# Designing an antibody Fv against an HTH merR-type domain-containing protein

Target, an HTH merR-type domain-containing protein from Pseudomonadota: MKTYAISEVAARLGLSAHALRYYERAGLLDPVTRVAGRRRYAETDLAWIRFIQRLRATGMPMRQIGGYAQLRRQGEASVDARLALLQEHLQRLAVRESELVAHRAALTEKIEVYRRMQRSAVSNSGKGERK

Starting Fv, with heavy (H:) and light (L:) chains each numbered sequentially: VH: EVQLQESGPSLVKPSQTLSLTCSVTGDSKSVYLLSWIRKFPGNKLEYMGYIILDVFTRYHPSLKSRISITRDTSKNQYYLQLNSVTTEDTATYYCASNSLSVWGAGTTVTVSS VL: DIVLTQSPATLSVTPGDSVSLSCRASQSVYNLLHWYQQKSHESPRLLIKYGTTLVSGIPSRFSGSGSGTDFTLSINSVETEDFGMYFCQQSNNPSLTFGGGTKLEIK

Predicted structure:
């Protein structure tokens, strides 16, 4: 099985080595395997860290990510609780998505108001104004 | 194995706060999600809300201004608080664990003057 | 909220009859629909999870079918201990909801 040093993981995932150590201390990762005192990450560790990054990037509070990680360690017994956390997060994302669409629409309308003002100013001047 | 038991007052006056306790015995570490459900006269069930560990709560929208669900891990207890009760809150209250696979015996609460 | 409509409201049968109870969801819940039994003076008991999966310890005369919006709980050859209330419950939306229930009673 291919394993990775902390610096390789940091480079691949766009994280600092400090952030990776923090993830372990905060309980987001299980204790990472050590060989000769150095951390070695498996591909499954990378996949899990990528998922944590996705949860963080989409705004899940760190406390809830920690809870999810705790539940994950319990295997099948916690599937319903883990599903509930992800469903709640997905619902929150859907709300944010709707808000962004509304904000984008409002911005589009404002831009069109200014474009109409520009067209009116050019028409009123009646001149091929340069620049 | 997990056992759940609700406790609290059987009679509460309108406008007061209903406070119930769900006590967990047995394999309490296996409880990751604790739900409160109530059954009204006429056999209608309402899912009131739930708590996941100590990190997330969700409440029924009609109750969210009045409800609080909390836990005390050291006592293996979960709490329901429902503020400003009316006679329409008269029901049998249950706690249930995880995917509603284990239920408490229920406690009947009457709201009247 | 996802509304679950159970029908009929009451079903009167003789022991030995086979029956089907309906649960219709206002929008797709996929297979995230569960069935409970509640006898008089007892707590609800989970019978079927995920539309079709019989819970360990539940008699094989109980079965579930359906997906999406239409679900059925079937009891083959009703026994006297089967009388009581039956509820469906969905877990597709985090705002979990129950159906209004079907009362199974002796004719």
């Amino acid at each position: 099985m291919k394993t990775y040093a902390i610096s390789e993981v940091a480079a691949r995932l766009g994280l600092s080595a400090h952030a990776l150590r923090y993830y372990e201390r905060a309980g987001l990762l299980d204790p990472v395997t050590r060989v000769a005192g150095r951390r070695r990450y498996a591909e499954t560790d990378l996949a899990w860290i990528r998922f944590i990054q996705r949860l963080r990037a989409t705004g899940m509070p760190m406390r809830q990510i920690g809870g999810y990680a705790q539940l994950r360690r319990q295997g099948e017994a916690s599937v319903d609780a883990r599903l509930a956390l992800l469903q709640e997060h997905l619902q929150r994302l859907a709300v944010r998505e709707s808000e962004l669409v509304a904000h984008r629409a409002a911005l589009t309308e404002k831009i069109e108001v200014y474009r109409r003002m520009q067209r009116s100013a050019v028409s009123n001047s009646g001149k091929g104004e340069r620049k | 194995e997990v056992q759940l038991q609700e406790s609290g007052p059987s009679l509460v006056k309108p406008s007061q706060t209903l406070s119930l306790t769900c006590s967990v015995t047995g394999d309490s570490k296996s409880v990751y999600l604790l739900s409160w459900i109530r059954k009204f006269p006429g056999n209608k069930l309402e899912y009131m809300g739930y708590i996941i560990l100590d990190v997330f709560t969700r409440y029924h929208p009609s109750l969210k201004s009045r409800i609080s669900i909390t836990r005390d891990t050291s006592k293996n207890q979960y709490y329901l608080q429902l503020n400003s009760v009316t006679t329409e809150d008269t029901a049998t209250y249950y706690c249930a664990s995880n995917s509603l696979s284990v239920w408490g015996a229920g406690t009947t609460v009457t709201v009247s003057s | 909220d996802i509304v679950l409509t159970q029908s009929p409201a009451t079903l009167s049968v003789t022991p030995g009859d086979s029956v089907s109870l309906s649960c219709r969801a206002s929008q797709s819940v996929y297979n995230l629909l569960h069935w409970y039994q509640q006898k008089s003076h007892e707590s609800p008991r989970l019978l079927i999870k995920y539309g079709t999966t019989l819970v360990s310890g539940i008699p094989s005369r109980f079965s579930g079918s359906g997906s999406g919006t239409d679900f059925t709980l079937s009891i083959n050859s009703v026994e006297t201990e089967d009388f009581g209330m039956y509820f469906c419950q969905q877990s597709n939306n985090p705002s979990l909801t129950f159906g209004g229930g079907t009362k199974l009673e002796i004719k």

All structures and binding outcomes here are computed predictions, and none has been measured.

## Heavy-chain loops against the target helices

Problem: H:Tyr32 lies against target Leu71, Gln74, Ala77 and Ser78, hydrogen-bonding to Gln74, while H:Val55 touches target Arg63, Gln64 and Gly67. (Unprefixed residues are always the target's.) What do H:p.Tyr32His and H:p.Val55Ile do?

Solution: Predicted binding hardly changes, so the starting design remains the current lead. H:His32 keeps the same neighbours and bonds to Ala77's backbone, while H:Ile55 trades Gln64 for Leu85. Similar shapes probably preserve the fit.

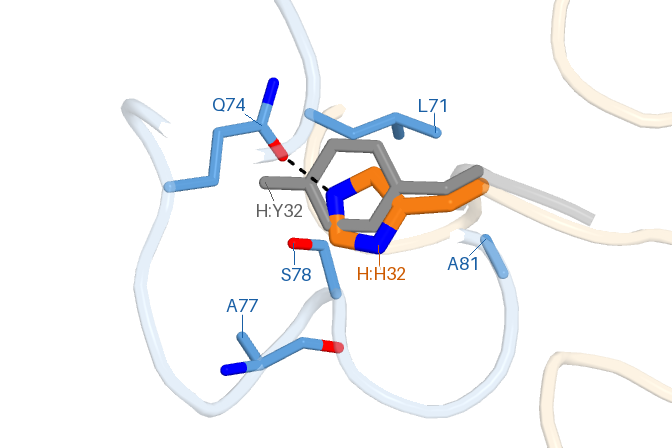
H:p.Tyr32His, with the old side chain gray, the new one orange, and target residues including Leu71, Gln74 and Ala77 blue. Here and below, any dashes link polar atoms that lie close in one sampled model; the text goes by what most predictions agree on, which may be fewer bonds.

Problem: H:Asp54 forms a salt bridge and backbone hydrogen bond with Arg63, and H:Ser99 hydrogen-bonds to Asp80. What follows from H:p.Asp54Glu with H:p.Ser99Tyr?

Solution: The modelled interaction gets much weaker. No reliable binding arrangement emerges, so crowding by the larger side chains is only a guess.

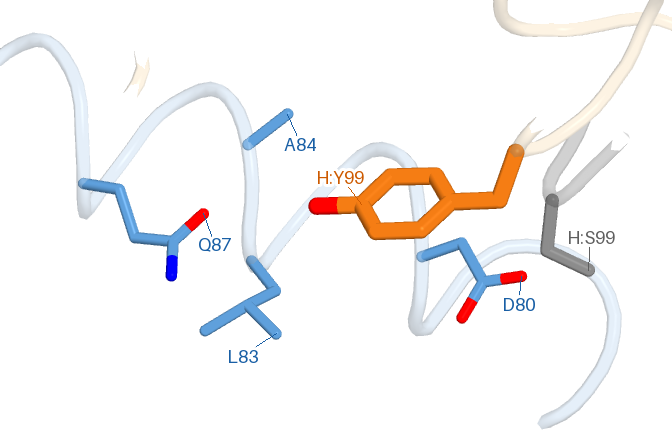
H:p.Ser99Tyr beside target Asp80, Leu83 and Ala84.

Problem: H:Leu53 rests on Gly67 and Leu71, and H:Ser99 on Asp80. How do H:p.Leu53Gly and H:p.Ser99Asn fare?

Solution: This variant is less likely to bind, by the model. Its placement is uncertain, but glycine plausibly gives up useful nonpolar contact.

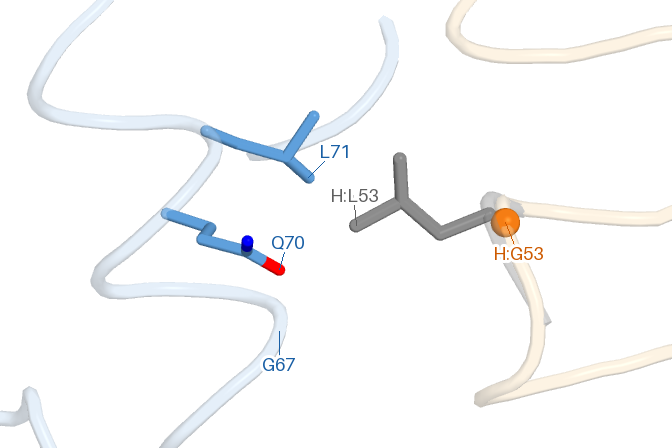
H:p.Leu53Gly beside target Gly67, Gln70 and Leu71.

Problem: H:Tyr32 hydrogen-bonds to Gln74, and H:Phe56 lies against Leu85 and Glu88. What happens when H:p.Tyr32Phe removes one hydroxyl and H:p.Phe56Tyr adds another?

Solution: The pair is predicted to strengthen binding, and this variant becomes the current lead. H:Phe32 retains its neighbours without the hydrogen bond, suggesting that the ring matters more than the hydroxyl. H:Tyr56 adds a hydrogen bond to Glu88. Either substitution could supply the gain.

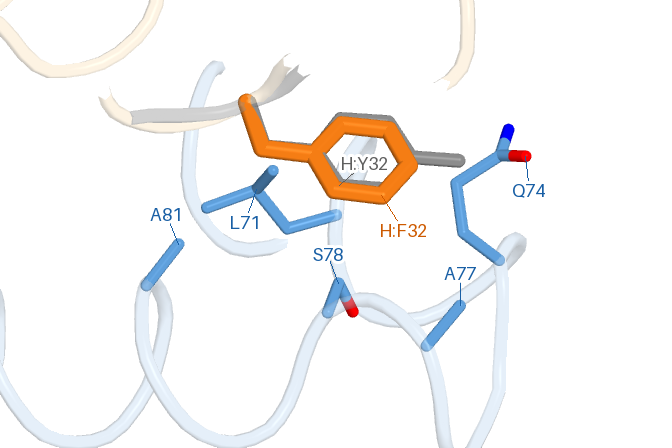
H:p.Tyr32Phe among target Leu71, Gln74, Ala77 and Ser78.

Problem: H:Leu53 contacts Gly67 and Leu71, while L:Asn92 now only grazes Gln87. What is the effect of H:p.Leu53His with L:p.Asn92Asp?

Solution: Binding is predicted to weaken sharply. The Fv cannot be placed with confidence; a polar ring may suit Leu71 poorly, though the added light-chain charge could also contribute.

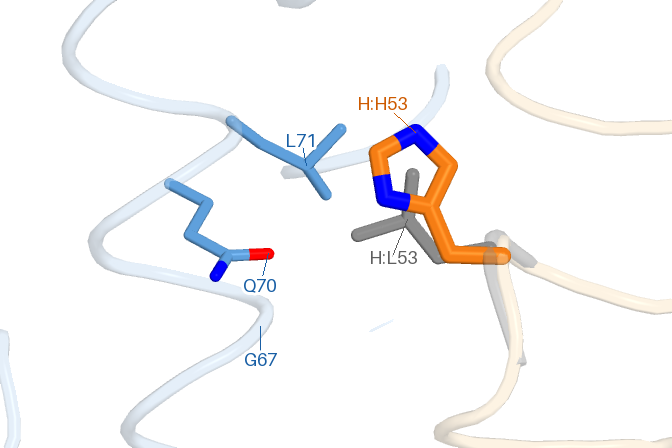
H:p.Leu53His near target Gly67, Gln70 and Leu71.

Problem: H:Leu53 covers Gly67 and Leu71, and H:Tyr56 touches Leu85 and bonds to Glu88. What about H:p.Leu53Asn with H:p.Tyr56His?

Solution: The modelled interaction gets weaker. H:His56 keeps its contacts and adds a hydrogen bond to Gln64, but H:Asn53 merely brushes Leu71, and H:Val55 shifts from Arg63 to Leu85. Lost nonpolar packing at H:53 is a likely cause.

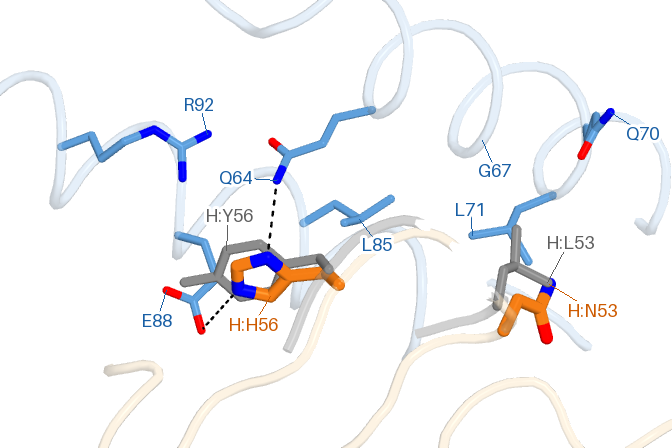
H:p.Tyr56His and H:p.Leu53Asn with target Gln64, Leu71, Leu85 and Glu88.

## Around target Asp80 and Glu88

Problem: H:Tyr56 contacts Leu85 and Glu88, whereas L:Leu96 has no consistent target partner. How do H:p.Tyr56Leu and L:p.Leu96Arg change things?

Solution: This variant is far more likely to bind, by the model, and becomes the current lead, retaining H:Phe32. L:Arg96 forms a salt bridge with Asp80, and H:Leu56 still meets Leu85 and Glu88. L:Leu32 gains contact with Leu83, and H:Val55 a backbone hydrogen bond to Gln64. Glu88 loses some packing and its hydrogen bonds from H:Tyr50 and H:56. Charge pairing and a resettled interface may both help, but neither substitution is tested alone.

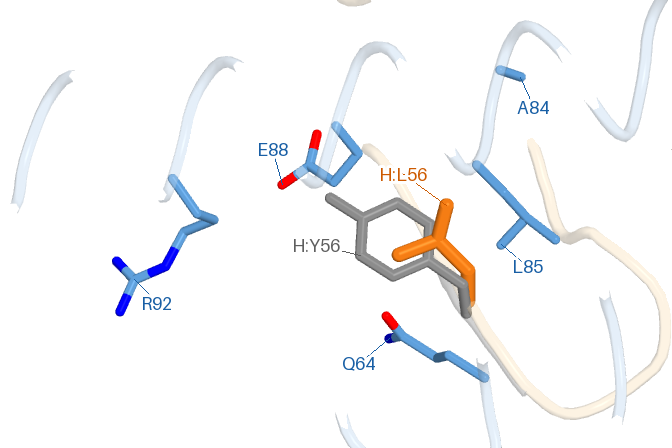
H:p.Tyr56Leu beside target Gln64, Leu85 and Glu88.

Problem: H:Phe32 sits against Leu71, Gln74, Ala77 and Ser78, while H:Asn98 just reaches Asp80. What comes of H:p.Phe32Glu with H:p.Asn98Tyr?

Solution: Together they are predicted to weaken binding. H:Glu32 keeps only Leu71 and Ser78, and H:Tyr98 makes no lasting contact. A carboxylate probably covers this partly nonpolar patch less well than a ring.

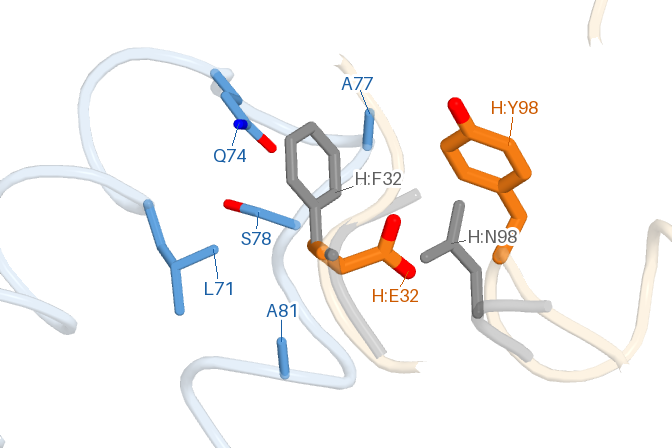
H:p.Phe32Glu and H:p.Asn98Tyr with target Leu71, Gln74, Ala77 and Ser78.

## The CDR-H2 contact surface

Problem: H:Ile52 nestles against Ala84 and Leu85, and H:Asp54 has a backbone hydrogen bond with Arg63. How does the Fv respond to H:p.Ile52Phe and H:p.Asp54Glu?

Solution: The modelled interaction gets far weaker, with no dependable structure to explain why. Both variants containing H:Glu54 fare very poorly, which casts suspicion on it, although each also adds a bulky ring.

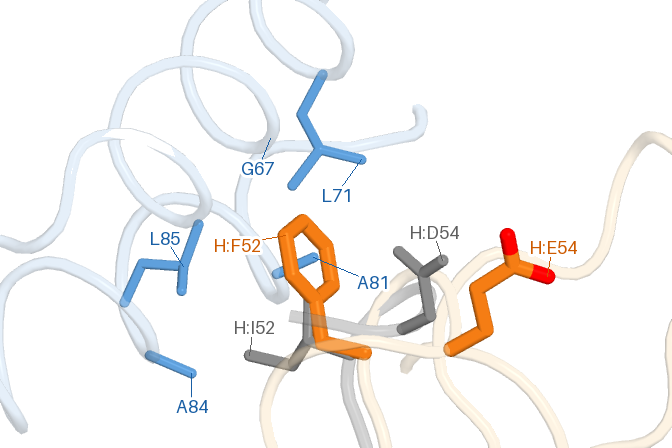
H:p.Ile52Phe and H:p.Asp54Glu, laid onto the earlier design's pose, near target Leu71, Ala84 and Leu85.

Problem: H:Ile52 touches Ala84 and Leu85. H:Val55 touches Arg63, Gln64 and Gly67, with backbone hydrogen bonds to the first two. What do H:p.Ile52Trp and H:p.Val55Gln do?

Solution: By the model, binding becomes less likely. H:Trp52 spreads across Gly67, Tyr68, Leu71, Ala81 and Leu85, and H:Gln55 bonds to the target backbone. However, H:Leu33, H:Tyr50 and H:Leu56 lose Ala81, Ala84 and Leu85, respectively. The large indole may gain its contacts by displacing its neighbours.

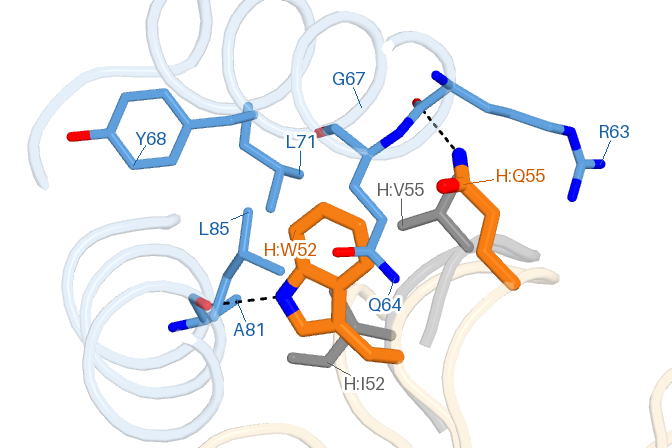
H:p.Ile52Trp and H:p.Val55Gln with target Arg63, Gln64, Tyr68, Ala81 and Leu85.

## Light-chain contacts and the CDR-H2 tip

Problem: L:Asn92 makes a backbone hydrogen bond to Gln87, and L:Arg96 pairs with Asp80. What follows from L:p.Asn92His and L:p.Arg96Lys?

Solution: Predicted binding is about the same, and the current lead stays. L:His92 preserves the backbone bond. L:Lys96 lacks the salt bridge and only skims Gln87, while L:Tyr50 gains a hydrogen bond to Asp80. That bond may compensate, or the bridge may be dispensable.

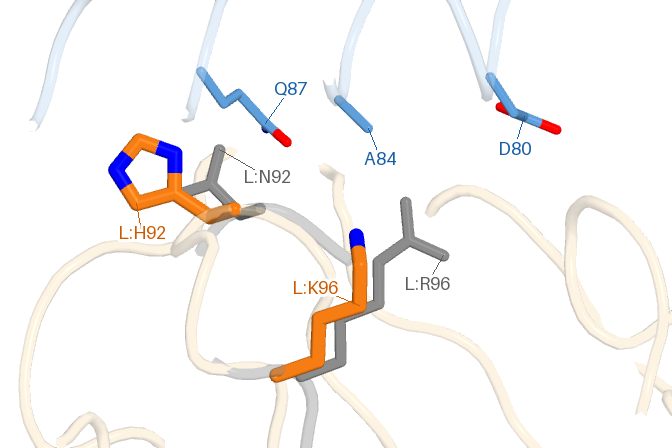
L:p.Arg96Lys and L:p.Asn92His near target Asp80, Ala84 and Gln87.

Problem: H:Val55 fits against Arg63, Gln64 and Gly67, and L:Leu32 against Leu83. How do H:p.Val55Trp and L:p.Leu32His fare?

Solution: They are predicted to weaken binding. L:His32 still touches Leu83, but H:Trp55 loses Gly67 and the backbone bonds. Although some contacts form elsewhere, the Asp80 salt bridge disappears. Tryptophan may be too large to sit close to this helix.

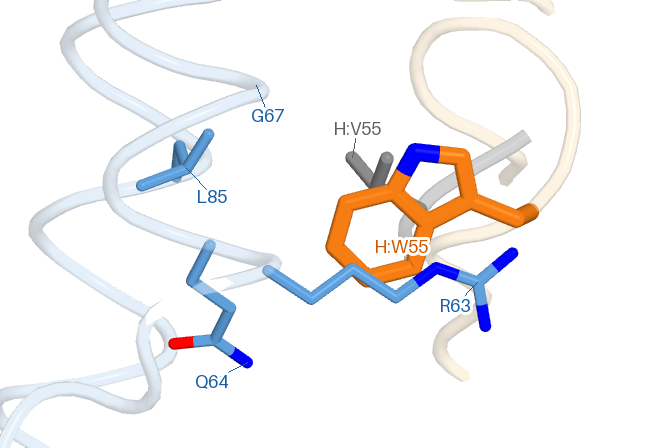
H:p.Val55Trp beside target Arg63, Gln64 and Gly67.

Problem: H:Val55 has those same partners, while H:Ser101 has no regular contact with the target. What about H:p.Val55Ile with H:p.Ser101Arg?

Solution: The modelled interaction is essentially unchanged, and neither substitution is kept. H:Ile55 adds Leu85 but loses the backbone bond to Arg63, H:Leu53 leaves Gly67, and H:Arg101 finds no steady partner. Isoleucine again seems similar enough to valine.

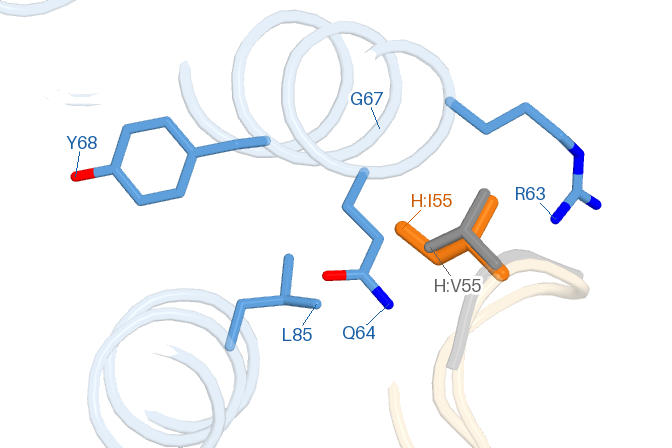
H:p.Val55Ile with target Arg63, Gln64, Gly67 and Leu85.

## The patch beneath CDR-H1

Problem: H:Phe32 covers Leu71, Gln74, Ala77 and Ser78, and H:Asn98 lightly contacts Asp80. What happens with H:p.Phe32Lys and H:p.Asn98Arg?

Solution: This variant is less likely to bind, by the model. H:Lys32 hydrogen-bonds to Gln74 but loses Ala77 and Ser78. H:Arg98 does not engage the target consistently, though L:Arg96 gains a bond to Gln87. The new bonds probably cannot replace the ring's broad contact.

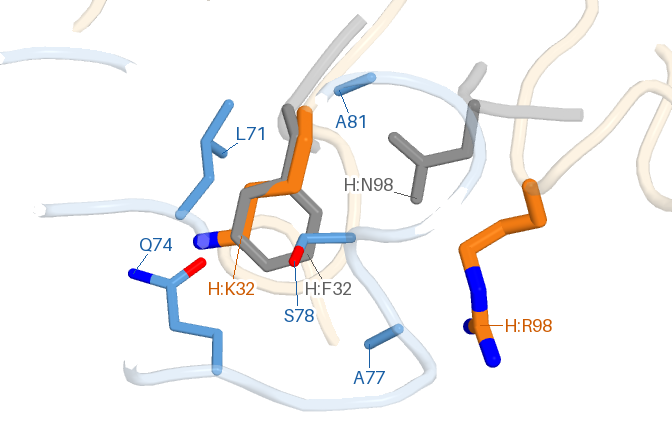
H:p.Phe32Lys and H:p.Asn98Arg with target Leu71, Gln74, Ala77 and Ser78.

## The whole interface

The best design overall carries H:p.Tyr32Phe, H:p.Phe56Leu and L:p.Leu96Arg. It is predicted to bind much more strongly than the starting Fv, with moderate confidence in the modelled interface.

Its sequence: VH: EVQLQESGPSLVKPSQTLSLTCSVTGDSKSVFLLSWIRKFPGNKLEYMGYIILDVLTRYHPSLKSRISITRDTSKNQYYLQLNSVTTEDTATYYCASNSLSVWGAGTTVTVSS VL: DIVLTQSPATLSVTPGDSVSLSCRASQSVYNLLHWYQQKSHESPRLLIKYGTTLVSGIPSRFSGSGSGTDFTLSINSVETEDFGMYFCQQSNNPSRTFGGGTKLEIK

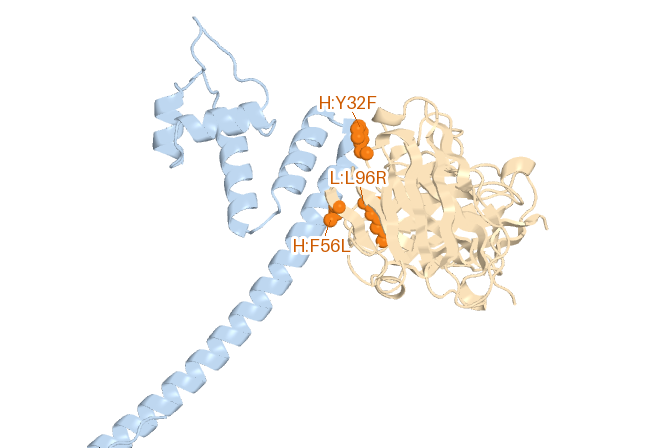
The final complex, with the target pale blue, the binder pale orange and side chains that differ from the start as orange spheres.

Because substitutions come in pairs, preferences at single positions are inferences. The predictions favor an uncharged ring at H:32 and aliphatic side chains across CDR-H2: isoleucine at H:52 against Ala84 and Leu85, leucine at H:53 against Gly67 and Leu71, valine or isoleucine at H:55, and leucine at H:56 against Leu85.

Around this core, they favor polar partners for the target's acids: H:Arg58, never varied, for Glu88, and L:Arg96 or a hydrogen-bond donor for Asp80. They also favor retaining H:Asp54 and the small H:Ser99, while avoiding charge at H:32, glycine or polar residues at H:53, and bulky aromatics at H:52 or H:55.